# Tuning a nanobody against DNA adenine methylase

DNA adenine methylase adds methyl groups to adenine bases in DNA. The target sequence, possibly just one domain of the enzyme, is: MSQYVDALNALKGMDEHEPKMIGDQWRTPEWLFQAINKLYGPIVLDLFTDGQNAKCQRFFTAEDNALRQDWAKRLAEIQVENLGLPGFDDPYRIQGWAYANPPYSQKRAGKEHLTGMTHIMRKADEERAKGAGTIWLTKSATSESWWPDTIATRTIFIKGRIGFEPPVWFRPKEGSSEITSAGFGAAIHIFDPATDRIFPNEYIDRETLLEIGAPLANVSAKIRNRWIKMWDEI

The site combines a helical face, running from A72 to L83, with loops around Q95, G131 and P193 to D196.

The binder is a 115-residue nanobody, which starts as: QVQLQESGGGLVQAGGSLRLSCAVSGISSRRLYMYWYRQAPGKQRELVAIILLADVTAYADSAKGRFTISRDNTKNTVYLQMDNLKPEDTAVYYCNAQKGRDNYWGQGTQVTVSS

The predicted pose of the binder on its target:
């Protein structure tokens, strides 16, 4: 068990948290995830999550270490597993995508990297070459050396700031005023295995994403809450 | 014109083996996802095996351990080696190629496994 995984599990187990303690654990707002899924999905695999905050039924946790996993192989297996499900019985729509809102801190288990944006982006490009389609939500960090301008097939900048959400296990201290952030600029990157072309940068308004995703998020939240209540009663 | 041509089907006794081939023409196989599907009489077409770029493979549970998908990119040909065949493997086998949203099907080859 790496030092990073142990620290993450200890953090999840605390009775109270300060917002700064959950740095890499901020999650995509559901309305934004649903908009991305509608426009660029279907999304079938969440690459970097703690399980409790997963956006998909299938996911990798810190214990799994996504950098060690074969994403193309897992996506191919999911395609087999999804046969016969609604929305997956059409060959033109069975191609599933992996999604990530990645952690930015560089963490290691001995000599093996667990996180770090340079390693993550390199892995995404390697997996694209193997047939893995991946979709990324990142900060608009064009000055960083890991910025994927030469390897991502498409980059869509979001016009408007995005306020990310704390993990579902987050327990704010009473009186804390820092639960929400002012948000930051974000971009969507697509690593598409069907082409080697890198397209010019695109732009989409936050309001357009909200209009697409908010109705879908309301339905998704009701379904998830019903399943949680059912399991709690057993 | 893109064409997929299956071959290698036939009649075989249970426990036997067959090797299916799918020759691809009219399109480069370099960026193709290749699939084998099968359809038994009265049943829905089902996925059997997948081969992605760099020969990444996956199999339906019914095929795992008995079937092997492979590709020879120099011949633009995909294979399905089927071992330890069972009567329930009887079906028309189709090869399918995908590139992005483009989708191509062969005409199918009959595999019949007798008891």
């Amino acid at each position: 068990m790496s030092q990073y995984v142990d620290a993450l599990n200890a953090l999840k187990g605390m009775d109270e948290h300060e917002p700064k303690m959950i740095g890499d654990q901020w999650r995509t707002p559901e309305w934004l995830f649903q908009a991305i899924n509608k426009l660029y999905g279907p999304i079938v695999l969440d690459l970097f999550t703690d399980g409790q905050n997963a956006k998909c039924q299938r996911f990798f946790t810190a214990e799994d270490n996504a950098l060690r996993q074969d994403w193309a192989k897992r996506l191919a297996e999911i395609q087999v597993e999804n046969l016969g499900l609604p929305g997956f019985d059409d060959p033109y729509r069975i191609q599933g995508w992996a999604y990530a809102n990645p952690p930015y801190s560089q963490k290691r288990a001995g000599k093996e990297h667990l996180t770090g944006m340079t390693h993550i982006m390199r892995k995404a490009d390697e997996e694209r070459a193997k047939g893995a389609g991946t979709i990324w939500l990142t900060k608009s960090a064009t000055s960083e050396s890991w910025w994927p301008d030469t390897i991502a097939t498409r980059t869509i900048f979001i016009k408007g700031r995005i306020g990310f959400e704390p993990p579902v296990w987050f327990r704010p201290k009473e009186g804390s005023s820092e639960i929400t952030s002012a948000g930051f600029g974000a971009a969507i990157h697509i690593f598409d295995p069907a082409t080697d072309r890198i397209f010019p940068n695109e732009y989409i308004d936050r309001e357009t994403l909200l209009e697409i995703g908010a109705p879908l998020a309301n339905v998704s939240a009701k379904i998830r809450n019903r399943w949680i209540k059912m399991w709690d009663e057993i | 014109q893109v064409q997929l041509q299956e071959s290698g089907g036939g009649l075989v006794q249970a426990g036997g083996s067959l090797r299916l081939s799918c020759a691809v023409s009219g399109i480069s196989s370099r960026r193709l996802y290749m699939y084998w599907y099968r359809q038994a009489p009265g049943k829905q077409r089902e996925l059997v095996a997948i081969i992605l770029l760099a020969d990444v493979t996956a199999y339906a549970d019914s095929a795992k351990g008995r079937f092997t998908i492979s590709r020879d990119n120099t011949k633009n040909t995909v294979y399905l080696q089927m071992d330890n065949l069972k009567p329930e493997d009887t079906a028309v086998y189709y090869c399918n190629a995908q590139k992005g949203r483009d989708n191509y099907w062969g005409q199918g080859t009959q595999v019949t496994v007798s008891s």

Residues are numbered sequentially along each chain, without an antibody numbering scheme. All structures and binding effects here are computed from a model's assessment of the interface, and none is measured. Each mutant is built on and compared with the template, the best design so far.

## The flanks: CDR2 and CDR1

Y59R replaces a CDR2 tyrosine that only grazes target V80. The change is computed to be unfavorable. The model cannot place this mutant with confidence, and so faint an original contact does little to explain why.

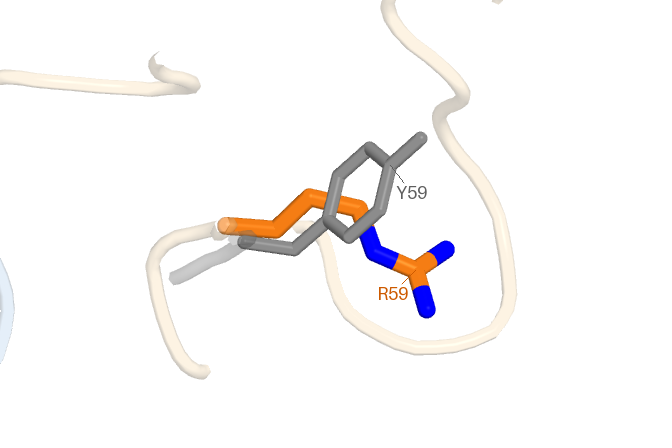
Y59R, with no target residue near enough to draw; close-ups show old side chains in gray, new ones in orange and target residues in blue. Here and below, any dashes link polar atoms that lie close in one sampled model; some don't hold up in repeat predictions, and the text doesn't count them.

R31T changes a CDR1 arginine that forms a salt bridge with target D196, close to the like charge of target R128. It is predicted to impair binding severely. No reliable pose emerges, plausibly because threonine has neither the reach nor the charge to pair with the aspartate.

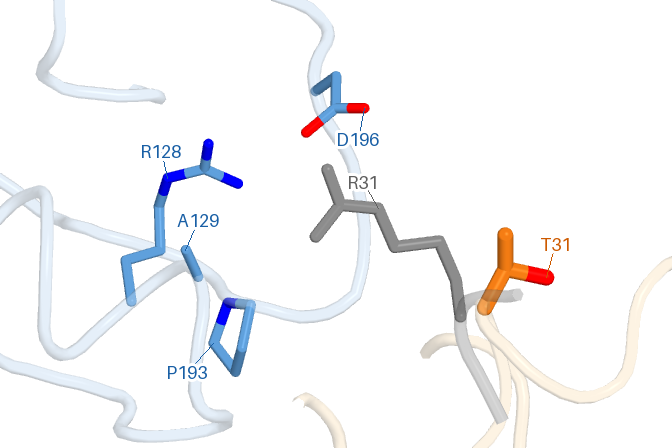
R31T with target R128, A129, P193 and D196.

## CDR3 beside target A194

K99R swaps one positive side chain for another in CDR3, where the lysine just brushes target A194. Predicted binding improves, and this mutant becomes the template. Arginine makes the same faint contact, so the contacts leave the gain unexplained.

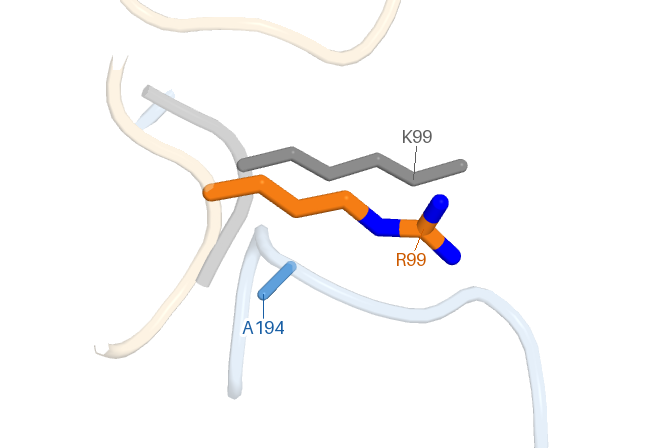
K99R with target A194.

Next door, G100V adds a branched side chain to a glycine that also skims target A194. This is computed to be strongly unfavorable. The pose becomes uncertain; the loop may need a backbone shape that glycine adopts more easily than valine.

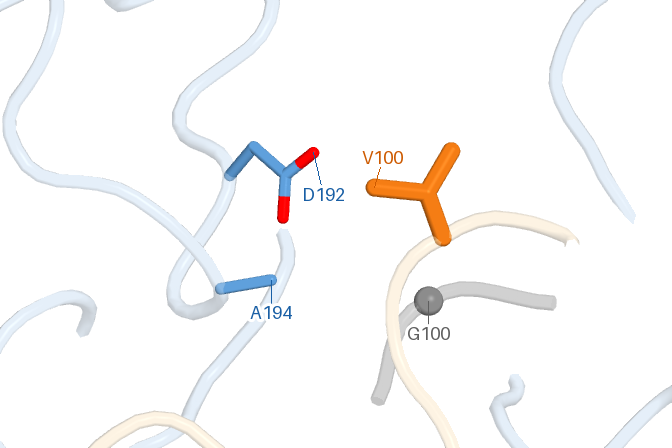
G100V with target D192 and A194.

## Y33 and the CDR3 loop

Y33N shrinks a CDR1 tyrosine that lies against target Q95, G131 and P193 and hydrogen-bonds to Q95 and the G131 backbone. The mutation is predicted to impair binding. Asparagine bonds to target Q79 instead, and the nanobody shifts: CDR2 gains helix contacts, while framework L47 leaves target V80 and L83. A short amide probably cannot fill the ring's place.

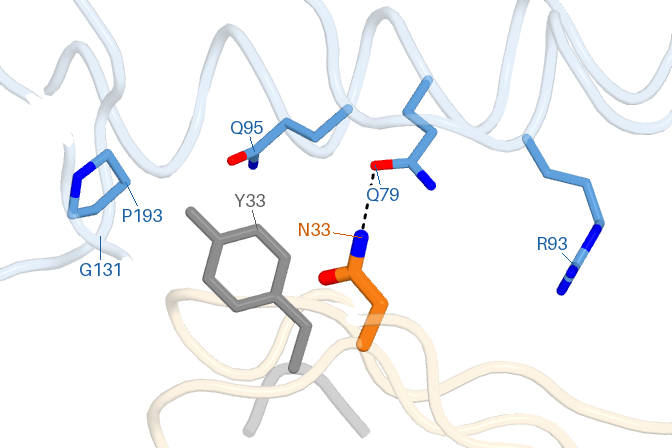
Y33N with target Q79, R93, Q95, G131 and P193.

Y33N+G100V alters both that tyrosine and the glycine near target A194. Together they are computed to be highly unfavorable. The pose shifts much as with Y33N alone, and the valine only grazes target I94, D192 and A194. Neither mutation appears to compensate for the other.

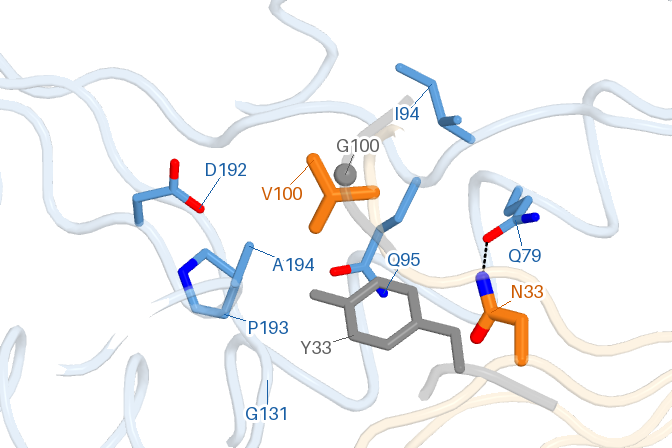
Y33N+G100V with target residues including Q79, I94, Q95, G131 and A194.

R101S shortens a CDR3 arginine in marginal contact with target I94. Predicted binding falls sharply. The model finds no dependable pose, an effect that the small contact does not account for.

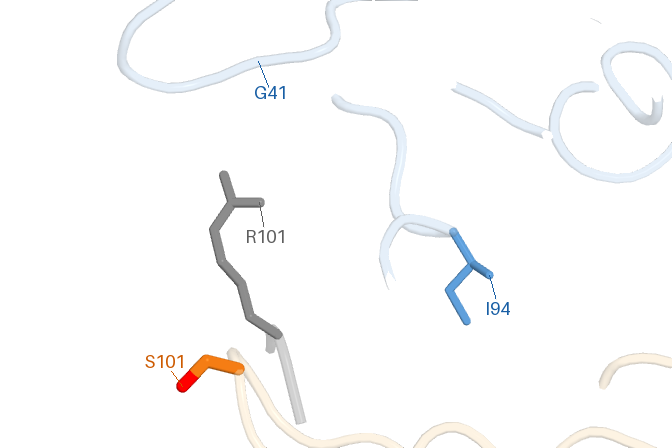
R101S with target G41 and I94.

Y33P puts proline in place of the tyrosine spanning target Q95, G131 and P193. The result is computed to be unfavorable. Proline keeps only the packing on Q95, and the nanobody again slides, pulling L47 off the helix. Like asparagine, it seems too short to span these loops.

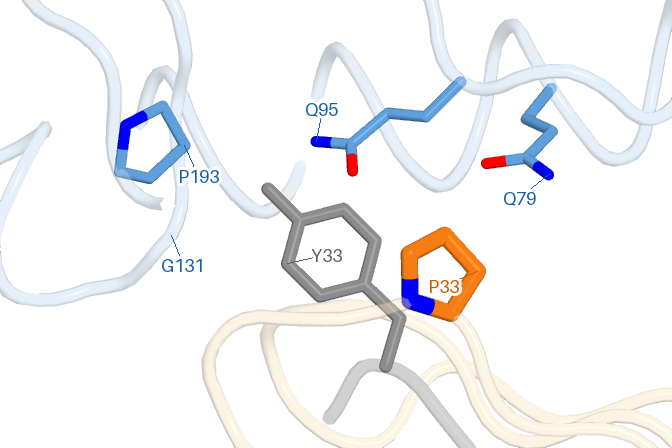
Y33P with target Q79, Q95, G131 and P193.

## The helical face and the loops beside it

I50S makes a small polar residue of the CDR2 isoleucine resting on target Q79 and V80. It is predicted to weaken binding. Serine holds no steady contact, and in the shifted pose the nanobody's Y33 loses target G131. Hydrophobic bulk against the valine likely helps seat the binder.

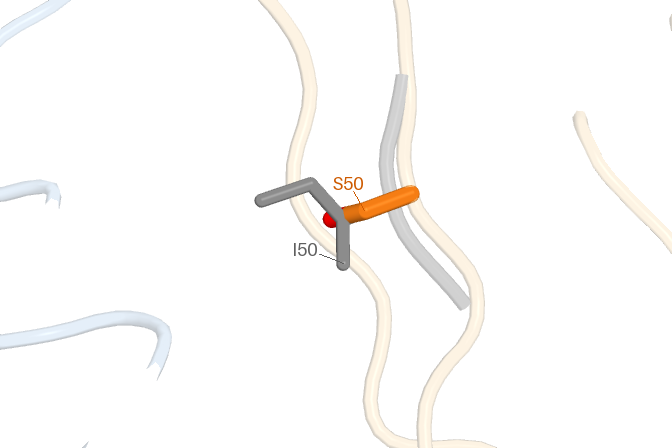
I50S, with the old binder laid onto the new pose and no target residue near enough to draw.

R31K keeps the charge of an arginine that, in this template, pairs with target D196, packs against T195 and D196, and hydrogen-bonds to the P193 backbone. The swap is computed to be unfavorable. Lysine retains only the salt bridge. Charge alone thus seems insufficient: arginine's flat guanidinium offers more hydrogen bond donors and more packing surface.

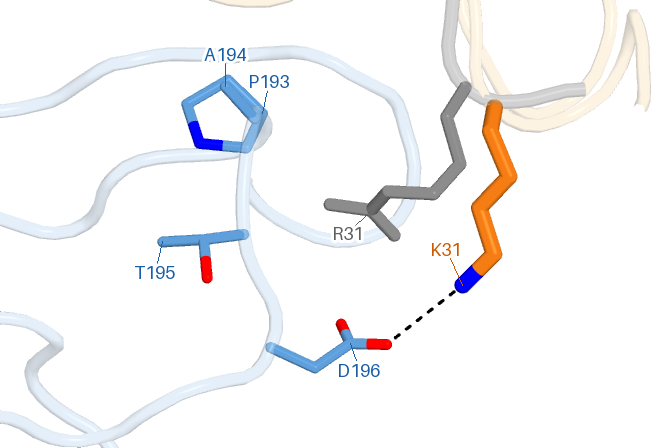
R31K with target P193, A194, T195 and D196.

G100V+R101S changes neighboring CDR3 residues that lightly touch target A194 and I94, respectively. The pair is predicted to impair binding greatly. No trustworthy pose results, just as with either mutation alone.

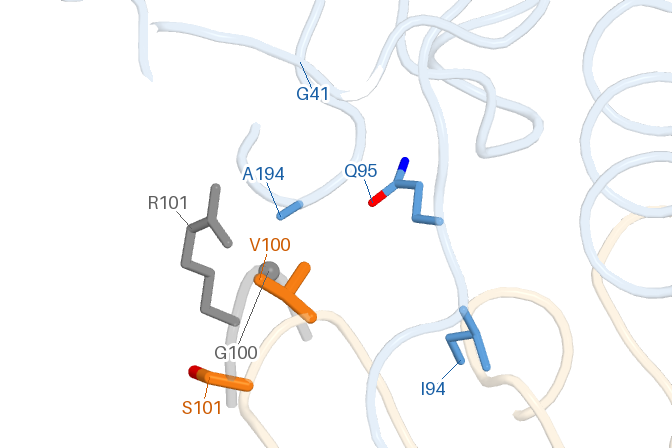
G100V+R101S with target G41, I94, Q95 and A194.

A58H enlarges a CDR2 alanine that sits against target A76 and E77. The computed effect is strongly unfavorable. The mutant cannot be placed with confidence, perhaps because an imidazole ring does not fit where a methyl group meets the helix.

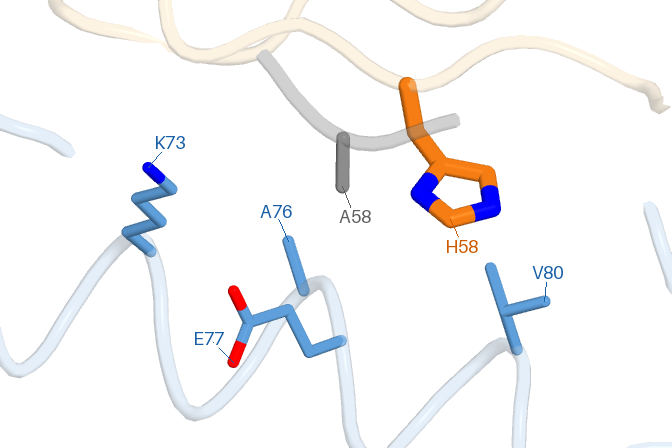
A58H with target K73, A76, E77 and V80.

## Position 99 and the CDR2 turn

R99G removes the CDR3 side chain that skims target A194. It is predicted to improve binding and is carried into the template. Glycine barely reaches target Q95 and A194, but the pose shifts. The nanobody's I27 meets target A194, R31 meets G131, and Y33 trades G131 for Q79. Since arginine and glycine both outperform lysine, the position may act through loop shape more than direct contact.

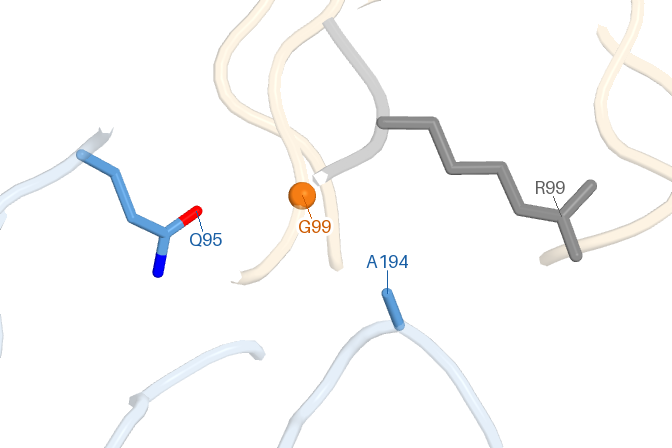
R99G with target Q95 and A194.

A54K+T57D adds opposite charges to CDR2, where the alanine packs against target K73 and the threonine has no steady partner. The combination is computed to be favorable and becomes the template. The new aspartate forms a salt bridge and a backbone hydrogen bond with K73, while the new lysine only brushes target A129 and K130. As the pose moves, the nanobody's R31 settles against target A194 and T195, and Y33 bonds to Q95. The salt bridge is a plausible cause, but neither mutation is tested alone.

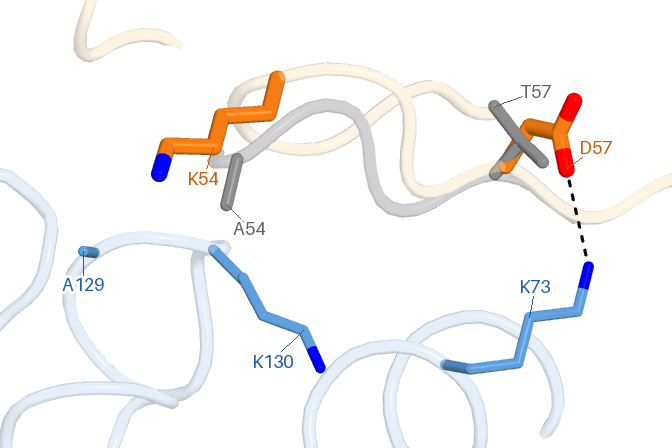
A54K+T57D with target K73, A129 and K130, the old binder laid onto the new pose.

## Position 101 and the CDR1 contacts

R101S is now made in a template where this arginine has no steady target contact. Predicted binding is essentially unchanged, and the template stays. Serine has no lasting partner either. The contrast with its earlier penalty suggests that this mutation's effect depends on the surrounding sequence and pose.

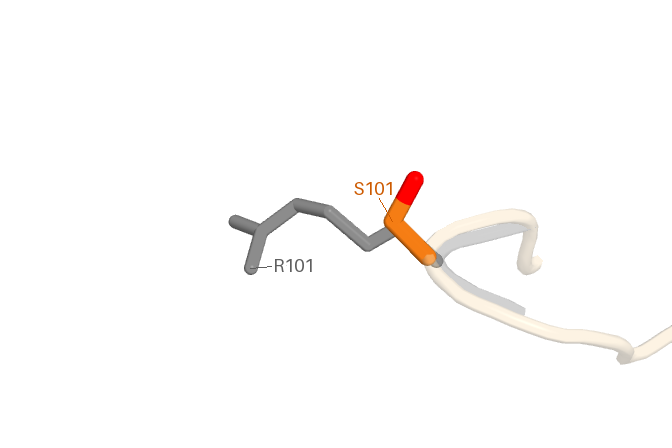
R101S, with no target residue near enough to draw.

R31Y puts an aromatic ring in place of the arginine engaging target P193 through D196. This is computed to be very unfavorable. Tyrosine makes no steady contact, although the nanobody's K54 now packs against target K130. Size evidently cannot substitute for a charged group that pairs with D196.

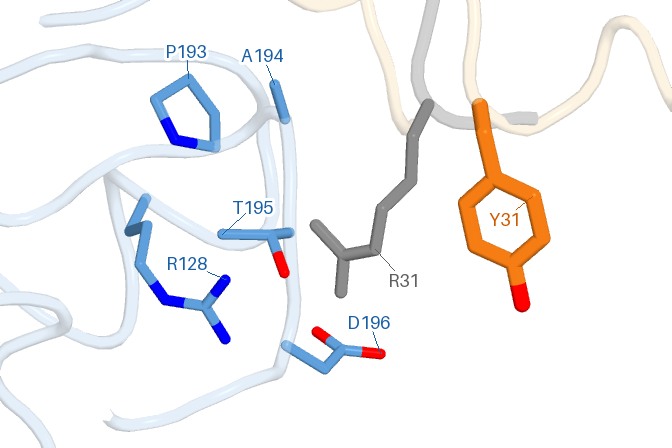
R31Y with target R128, P193, A194, T195 and D196.

Y33N+R101S replaces the tyrosine bonded to target Q95 and G131, along with the unpartnered CDR3 arginine. Predicted binding drops steeply. Asparagine only grazes Q95 and G131, serine has no steady contact, and the nanobody's R31 loses target P193, A194 and T195. Because R101S alone is neutral here, Y33N is the likelier cause, and the ring may help position R31.

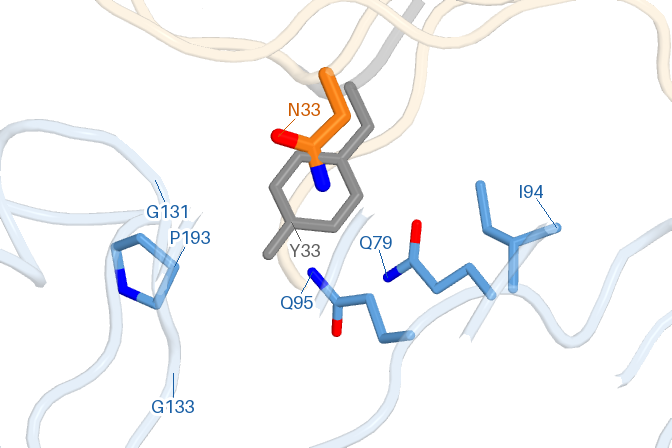
Y33N with target Q79, I94, Q95, G131, G133 and P193.

## The whole interface

The best design carries A54K+T57D+K99G relative to the start. It is predicted to bind far better, with a confidently modelled interface. Its sequence is: QVQLQESGGGLVQAGGSLRLSCAVSGISSRRLYMYWYRQAPGKQRELVAIILLKDVDAYADSAKGRFTISRDNTKNTVYLQMDNLKPEDTAVYYCNAQGGRDNYWGQGTQVTVSS

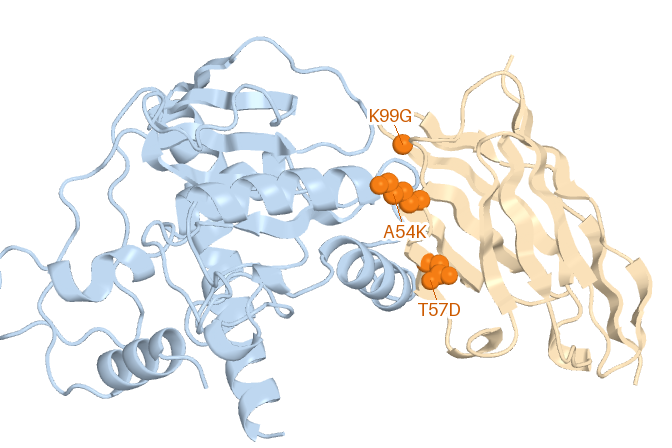
The final complex, with the target in pale blue, the binder in pale orange and side chains that differ from the start as orange spheres.

The predictions favor a binder that grips both the target's loops and its helical face. On the loop side, they favor arginine at binder position 31, pairing with target D196 and bonding to the P193 backbone. They also favor tyrosine at 33, long enough to reach target Q95 and G131.

On the helix, they favor hydrophobic bulk at binder position 50, against target Q79 and V80, and a small residue at 58. Aspartate at 57, facing target K73, is favored in combination with lysine at 54. The binder's L47, L52, L53 and V56 supply further packing, though none is varied here.

CDR3 makes little direct contact and fares best with glycine at both 99 and 100. The changes to avoid, by these predictions, are lysine, threonine or tyrosine at 31, short residues at 33 or 50, histidine at 58, arginine at 59 and valine at 100. Serine at 101 is tolerated only in the final template, where it brings no predicted gain.